The target is an antibiotic biosynthesis monooxygenase from Roseobacteraceae, possibly one domain of it: MHAVTVTFRARPNDATRFLAAIQRNAALSLLREPGCKRFDVCVAPDDPATVFLYELYVDEDAFELHKTTAHFKAFDAETRDWVTEKTVSRFTLTPQAEDVA

The starting nanobody: QVQLVESGGSLVQPGGSLRLSCAASGRTNSIGTTGWFRQAPGKEREFVAAIDSYDDYTNYADSAKGRFTLSRDNTKNTVYLQMNSLKPDDTAVYYCAASSNSIVSYDPGKYAYWGQGTQVTVSS

The two are predicted to dock like this:
């Protein structure tokens, strides 16, 4: 599977509405994209303007399709002016050691 | 190791246009982001714009939105900053910066490689 991590930093005055927009995009991604398997939204404990995303896709092509969706484009357009930093990293998820309850 | 060389800085009249170039050499395939910063006399270096080499994600400072456009020519390992509708407040030394990470940030501390700068002067 293809894993993507994203760290955003938003302007402090936009942090609350930015988090709401991310949560909506995460929910729509899971609902509308068969290739999106996981979309975790994490907030830094000491900085509400810093948001970390862990996204999991069936493959790299599924991530490229994610970026073409109406809900992603709407999120990107709504939030672009609120963002002062975006970092993206890409990984291949290795087979999990599945052996717990 | 990456080396960055800026060019295209000049004297222009208000309302004029200018294109800056940032040519990269060395391990250019390790560049994840290229950006532009500027520094006016007596001020701190400030973000202008940056572009991610993976999917061309771009962001612009408020002062640049609608007037400046980033573009990339991968065959020349060069990033361009097209500056239109120039104002006296745009007068500064413009620096090219790069990171090995795919990070588009207003923070100059996130960029490891820097050029020596090119002077842009906007005056009548």
């Amino acid at each position: 599977m293809h894993a993507v991590t994203v760290t955003f930093r938003a302007r402090p005055n936009d942090a609350t509405r930015f988090l709401a927009a991310i949560q909506r995009n995460a929910a729509l991604s899971l609902l509308r994209e068969p290739g999106c398997k996981r979309f975790d939204v994490c907030v830094a404990p000491d900085d509400p303007a810093t948001v970390f995303l862990y996204e999991l896709y069936v493959d790299e092509d599924a991530f490229e399709l994610h970026k073409t969706t109406a809900h992603f484009k709407a999120f990107d357009a709504e939030t672009r002016d609120w963002v002062t930093e975006k970092t993206v990293s890409r990984f291949t998820l290795t087979p999990q050691a599945e052996d717990v309850a | 190791q990456v080396q960055l060389v800026e060019s295209g800085g000049s004297l222009v009249q208000p309302g004029g246009s200018l294109r800056l170039s940032c040519a990269a050499s060395g391990r250019t395939n390790s560049i994840g982001t290229t950006g532009w910063f500027r520094q006016a006399p007596g001020k701190e270096r400030e973000f202008v714009a940056a572009i991610d080499s993976y999917d061309d994600y771009t962001n612009y400072a408020d002062s640049a939105k609608g007037r400046f456009t980033l573009s990339r020519d991968n065959t020349k390992n060069t990033v361009y900053l097209q500056m239109n509708s120039l104002k006296p407040d745009d007068t500064a030394v413009y620096y090219c910066a790069a990171s090995s990470n795919s990070i588009v940030s207003y923070d100059p501390g996130k960029y490891a490689y820097w050029g020596q700068g090119t002077q842009v002067t906007v005056s009548s």

The site centres on a target strand running from Thr84 to Arg90, with Arg11 and Val83 in loops and Lys67, Asp76, Arg80 and Asp81 in helices. The nanobody meets it mainly through CDR2 and CDR3. Both chains are numbered sequentially, without an antibody scheme.

All structures and outcomes here are computed, not measured, with each edit judged by how a prediction model scores the interface. Every mutant is made from, and compared with, the parent, meaning the best design so far.

Problem. In the nanobody, CDR2's Tyr57 rests against target Arg80 and Lys86, and CDR3's Lys110 forms a salt bridge with target Glu85. What does Tyr57→His/Lys110→Arg do?

Solution. Predicted binding is greatly reduced, and no reliable complex emerges. Arginine keeps the charge, so the smaller ring at 57 is a suspect, but this mutant cannot separate the edits.

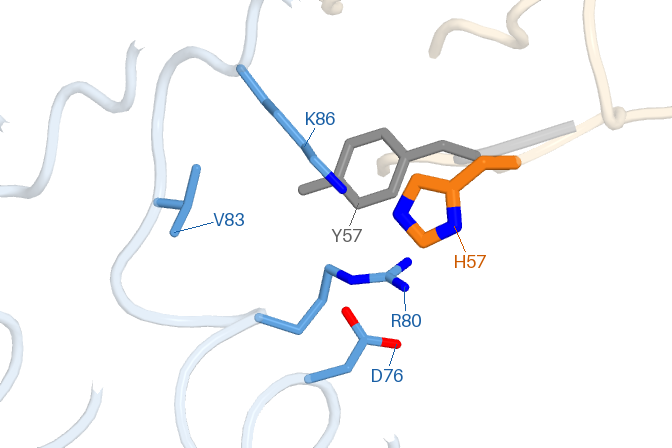
Tyr57→His on the parent's pose near target Arg80 and Lys86, with the old side chain gray, the new one orange and target residues blue. Only one of the repeated predictions is pictured each time, with dashes for its possible hydrogen bonds; the text goes by what most predictions agree on, which may be fewer bonds.

Problem. Tyr106 in CDR3 lies against target Thr84 and shares a backbone hydrogen bond with it, while Lys110 pairs with target Glu85. How does Tyr106→Asp/Lys110→Val fare?

Solution. It is far inferior by the score, with an uncertain pose. Losing a ring and a positive charge while adding an acid near target Glu85 could all contribute.

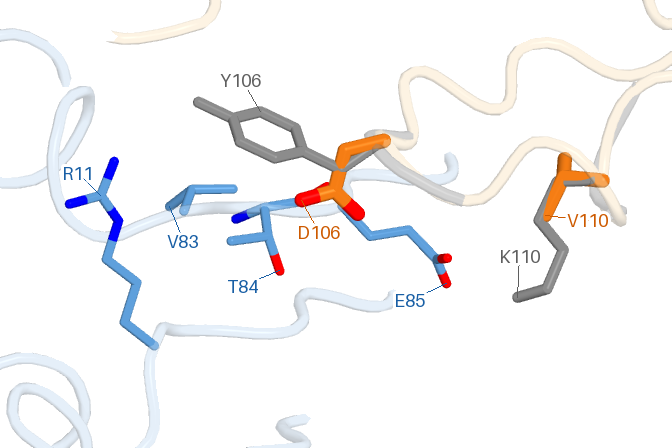
Tyr106→Asp/Lys110→Val on the parent's pose, with target Arg11, Thr84 and Glu85.

Problem. Tyr54 in CDR2 hydrogen-bonds to target Glu60 and Arg90 and leans on the latter. Ser105 in CDR3 touches and hydrogen-bonds to target Glu85. What follows from Tyr54→Ser/Ser105→Asp?

Solution. The predicted effect is strongly negative, and the nanobody cannot be placed with confidence. Asp105 may repel target Glu85, though the lost ring could also matter.

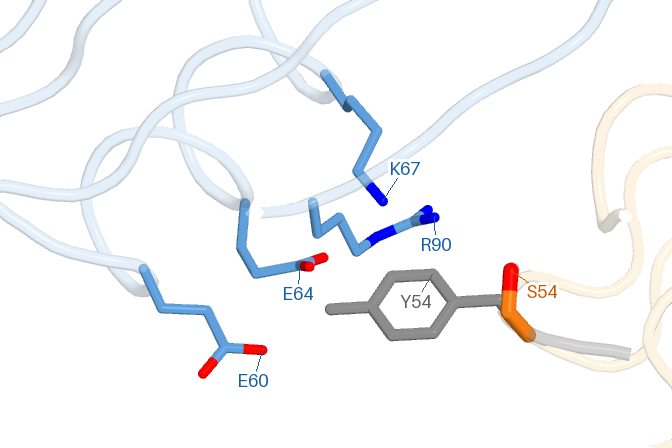
Tyr54→Ser on the parent's pose, with target Glu60 and Arg90.

Problem. Val104 in CDR3 bonds backbone to backbone with target Lys86, as Tyr106 does with target Thr84. What about Val104→Leu/Tyr106→Trp?

Solution. The mutant is far inferior by the score. Both backbone bonds survive and Trp106 still rests on target Thr84. The nanobody's Ser102 gains packing with target Val88, while its Ile103 loses packing with target Glu85. These small shifts do not explain so large a drop.

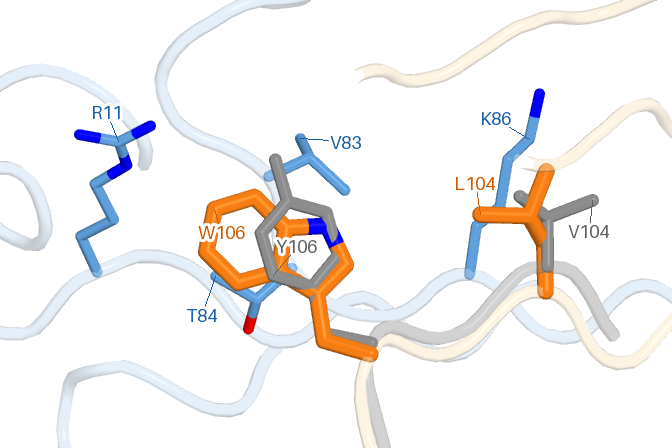
Val104→Leu/Tyr106→Trp, with target Thr84 and Lys86.

Problem. Ser102 in CDR3 makes a backbone hydrogen bond with target Val88. What is the effect of Ser102→Lys?

Solution. Predicted binding falls sharply, leaving no dependable pose. Lysine probably brings its positive charge too near target Arg90.

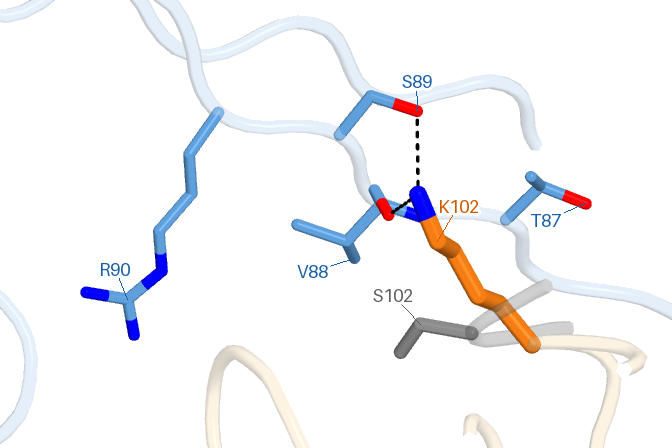
Ser102→Lys, with target Val88 and Arg90.

Problem. Tyr54 touches target Arg90 and hydrogen-bonds to it and to target Glu60. What happens when Tyr54→Phe removes the hydroxyl?

Solution. Predicted binding is essentially unchanged, and the parent stays. The ring still lies on target Arg90, but both hydrogen bonds vanish, suggesting that they contribute little.

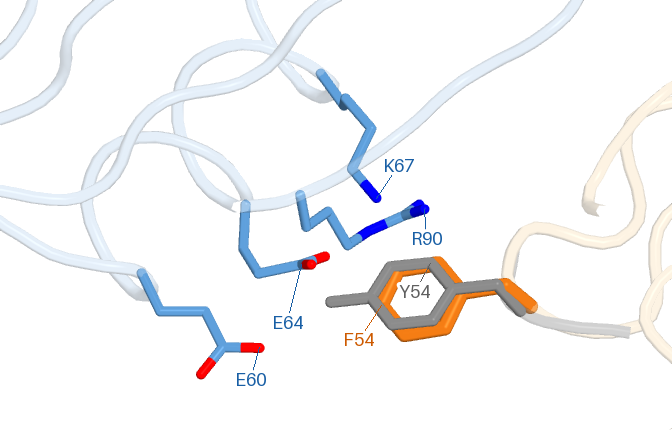
Tyr54→Phe, with target Glu60 and Arg90.

Problem. Ser53 in CDR2 has no consistent contact with the target. What does Ser53→Leu do?

Solution. Predicted binding is improved, and this mutant becomes the parent. Leu53 makes no steady contact either. Elsewhere, the nanobody's Ser102 now packs against target Val88, and its Asp55 loses a salt bridge with target Lys67. Leucine may settle the loops, but the contacts offer no clear explanation.

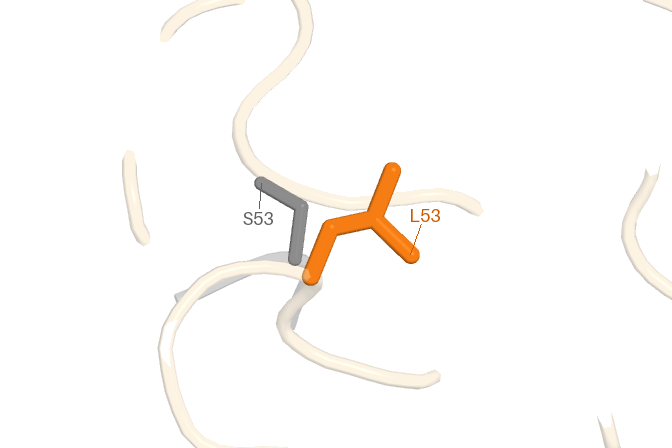
Ser53→Leu, with no target residue close enough to draw.

Problem. Asn29 in CDR1 likewise lacks a lasting target contact. How does Asn29→Ser compare?

Solution. The predicted effect is neutral, and the edit is not kept. Serine also stays clear of the target, which probably makes this swap of small polar residues immaterial.

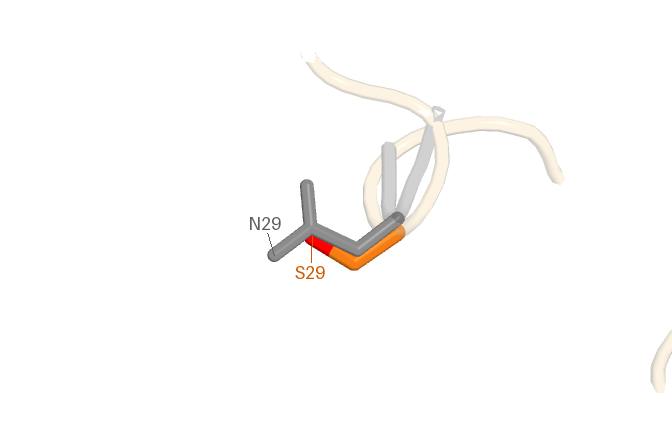
Asn29→Ser, with no target residue within drawing range.

Problem. Ser102 now both touches and backbone-bonds to target Val88, and Val104 pairs with the backbone of target Lys86. What comes of Ser102→Met/Val104→Ser?

Solution. The mutant is much inferior by the score, and its placement is unreliable. Serine favors an extended strand less than valine does, which could loosen the pairing, but methionine may share the blame.

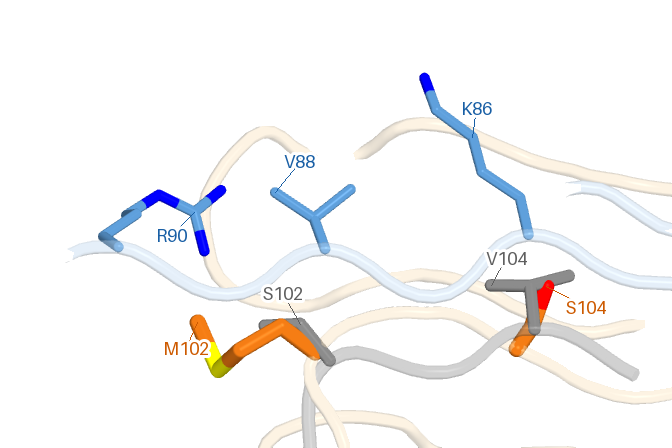
Ser102→Met/Val104→Ser on the parent's pose, with target Lys86, Val88 and Arg90.

Problem. Ile103 in CDR3 lies across target Glu85 and Thr87. What is expected of Ile103→Arg?

Solution. The predicted effect is heavily negative, with no convincing complex. Although arginine might seem a partner for target Glu85, this spot appears to prefer isoleucine's compact, branched, nonpolar shape.

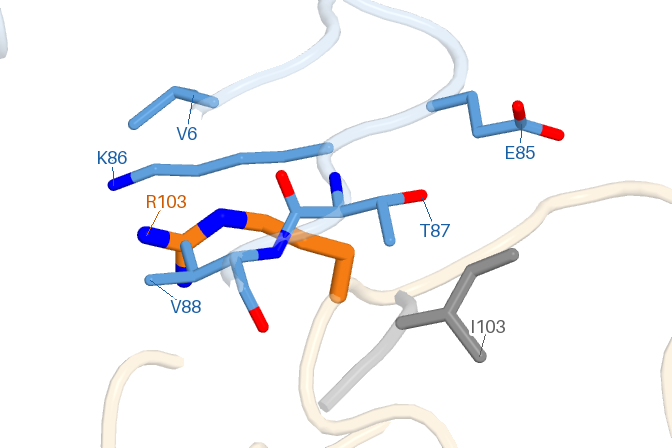
Ile103→Arg on the parent's pose, with target Glu85 and Thr87.

Problem. Asn101 in CDR3 holds no steady contact with the target. Where does Asn101→Glu lead?

Solution. The mutant is superior by the score and becomes the parent. Glu101 only grazes target Thr87, too little to explain the gain. A general attraction to the strand's basic residues is possible.

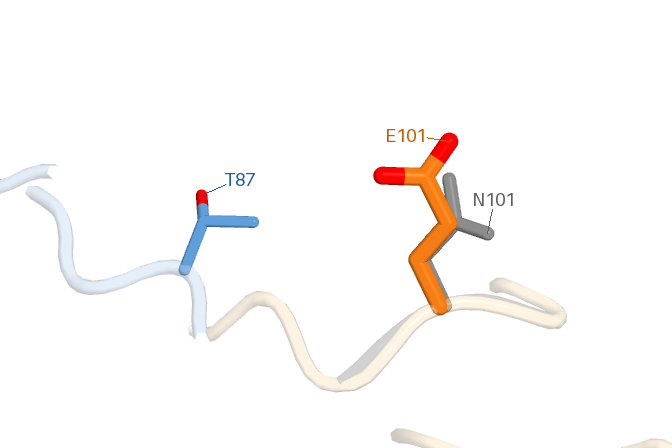
Asn101→Glu, with target Thr87.

Problem. Ile103 covers target Glu85 and Thr87. Tyr106 keeps its packing and backbone bond with target Thr84 and now also hydrogen-bonds to target Arg11. What does Ile103→Pro/Tyr106→Asp do?

Solution. Predicted binding is severely reduced, and the pose is in doubt. Proline may distort the paired strand, and aspartate lacks the ring that covered target Thr84. Either could be responsible.

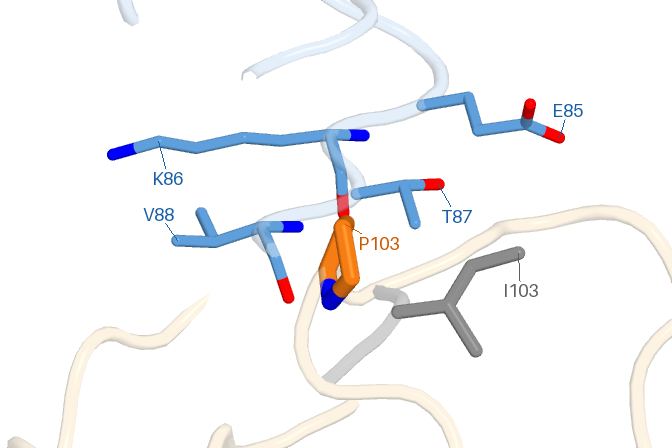
Ile103→Pro on the parent's pose, with target Glu85 and Thr87.

Problem. Tyr54 hydrogen-bonds to target Glu60 and rests on target Arg90, while Ser102 touches and backbone-bonds to target Val88. How does Tyr54→Gln/Ser102→Glu fare?

Solution. The predicted effect is positive, and both edits pass into the new parent. Gln54 merely brushes target Arg90. Glu102 retains both contacts with target Val88 and adds a salt bridge to target Arg90. Charge pairing would fit the earlier drop with lysine at 102, although neither edit here is tested alone.

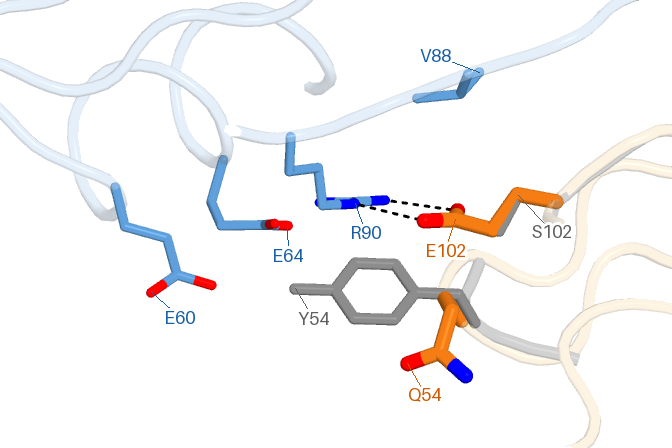
Tyr54→Gln/Ser102→Glu, with target Glu60, Val88 and Arg90.

Problem. Ser105 sits against target Glu85 and hydrogen-bonds to it. What follows from Ser105→Leu?

Solution. Predicted binding drops steeply, and no trustworthy pose remains. Leucine's side chain cannot make that bond and probably crowds the glutamate.

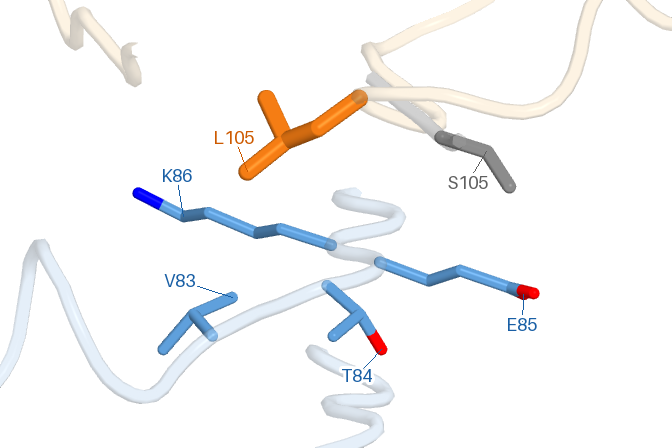
Ser105→Leu on the parent's pose, with target Glu85.

Problem. Tyr57 contacts both target Arg80 and target Lys86. What does Tyr57→His do by itself?

Solution. It is inferior by the score. His57 keeps only the contact with target Lys86, and the nanobody's Thr58 loses its backbone hydrogen bond to target Arg80. The smaller ring seems unable to span both side chains.

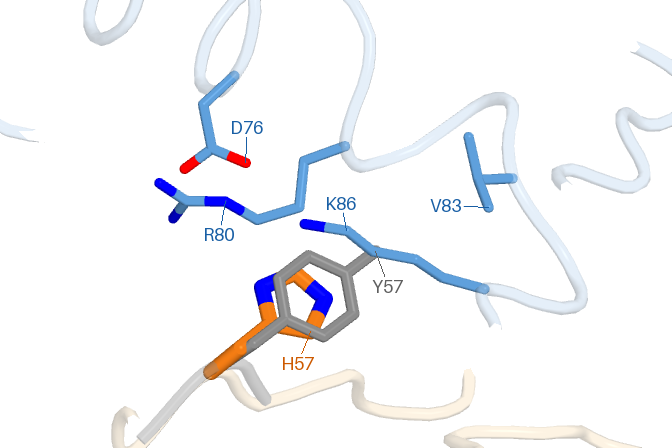
Tyr57→His, with target Arg80 and Lys86.

Problem. With Tyr57 still bridging target Arg80 and Lys86 in the parent, how does Tyr57→Leu compare?

Solution. The predicted effect is strongly negative. Leu57 reaches only target Arg80. The nanobody's Asp55 gains a salt bridge with target Lys86, but hydrogen bonds from its Thr58 to target Arg80 and its Tyr106 to target Arg11 disappear. A broad aromatic face likely suits these long, cationic side chains best.

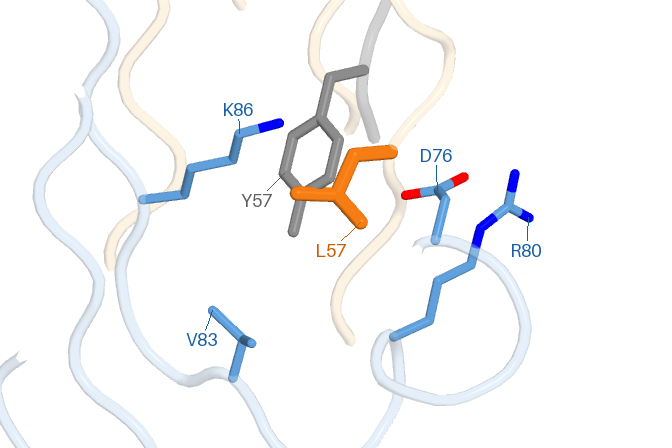
Tyr57→Leu, with target Arg80 and Lys86.

Problem. Asp55 in CDR2 only skims target Lys67 and Arg90, and Val104 backbone-bonds to target Lys86. What comes of Asp55→Trp/Val104→Trp?

Solution. The mutant is far inferior by the score. Trp55 packs against target Glu64 and Lys67, and Trp104 against target Val83, Thr84 and Lys86, keeping the backbone bond. However, the nanobody's Tyr57 leaves target Lys86, and its Asn59 loses a hydrogen bond to the backbone of target Val83. Its Lys65 also moves away from the like charge of target Arg11. One or both bulky rings may be displacing CDR2.

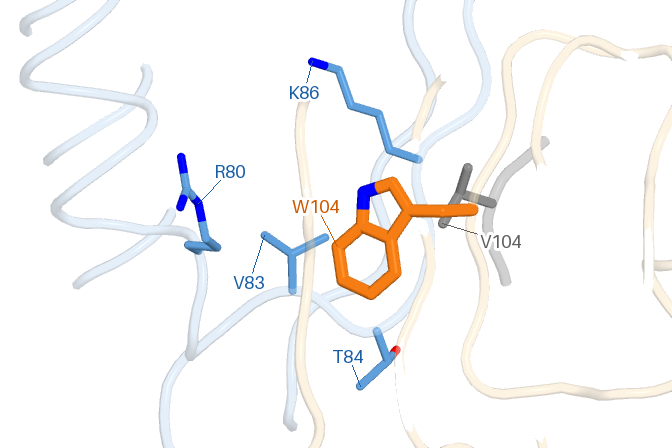
Val104→Trp, with target Val83, Thr84 and Lys86.

The best design carries Ser53→Leu/Tyr54→Gln/Asn101→Glu/Ser102→Glu. It is far superior to the start by the score, and its interface is predicted with confidence: QVQLVESGGSLVQPGGSLRLSCAASGRTNSIGTTGWFRQAPGKEREFVAAIDLQDDYTNYADSAKGRFTLSRDNTKNTVYLQMNSLKPDDTAVYYCAASSEEIVSYDPGKYAYWGQGTQVTVSS

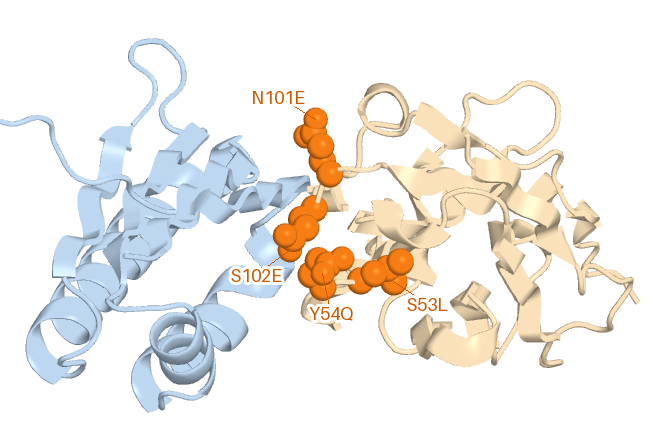
The final complex, with the target pale blue, the nanobody pale orange and the side chains changed from the start as orange spheres.

For this target, the predictions favor a CDR3 that pairs like a strand, with nanobody positions 102, 104 and 106 backbone-bonded to target Val88, Lys86 and Thr84. Along it they favor an acid at 102 facing target Arg90, isoleucine at 103, and a small hydrogen-bonding serine at 105 against target Glu85. Val104, Tyr106 and Lys110 are best retained, though each was changed only alongside another edit.

In CDR2, they favor tyrosine at 57 across target Arg80 and Lys86, with Thr58 and Asn59 bonding to target Arg80 and Val83. The framework's Asp62 and Lys65, never edited, add salt bridges to target Arg11 and Asp81. Leu53 and Glu101 help for unclear reasons, and position 54 can do without tyrosine.

The predictions disfavor positive charge at 102 or 103, leucine at 105 and a smaller side chain at 57. Paired edits also counsel against proline within the strand, acids at 105 or 106, and added bulk at 55, 104 or 106, even when it creates new contacts.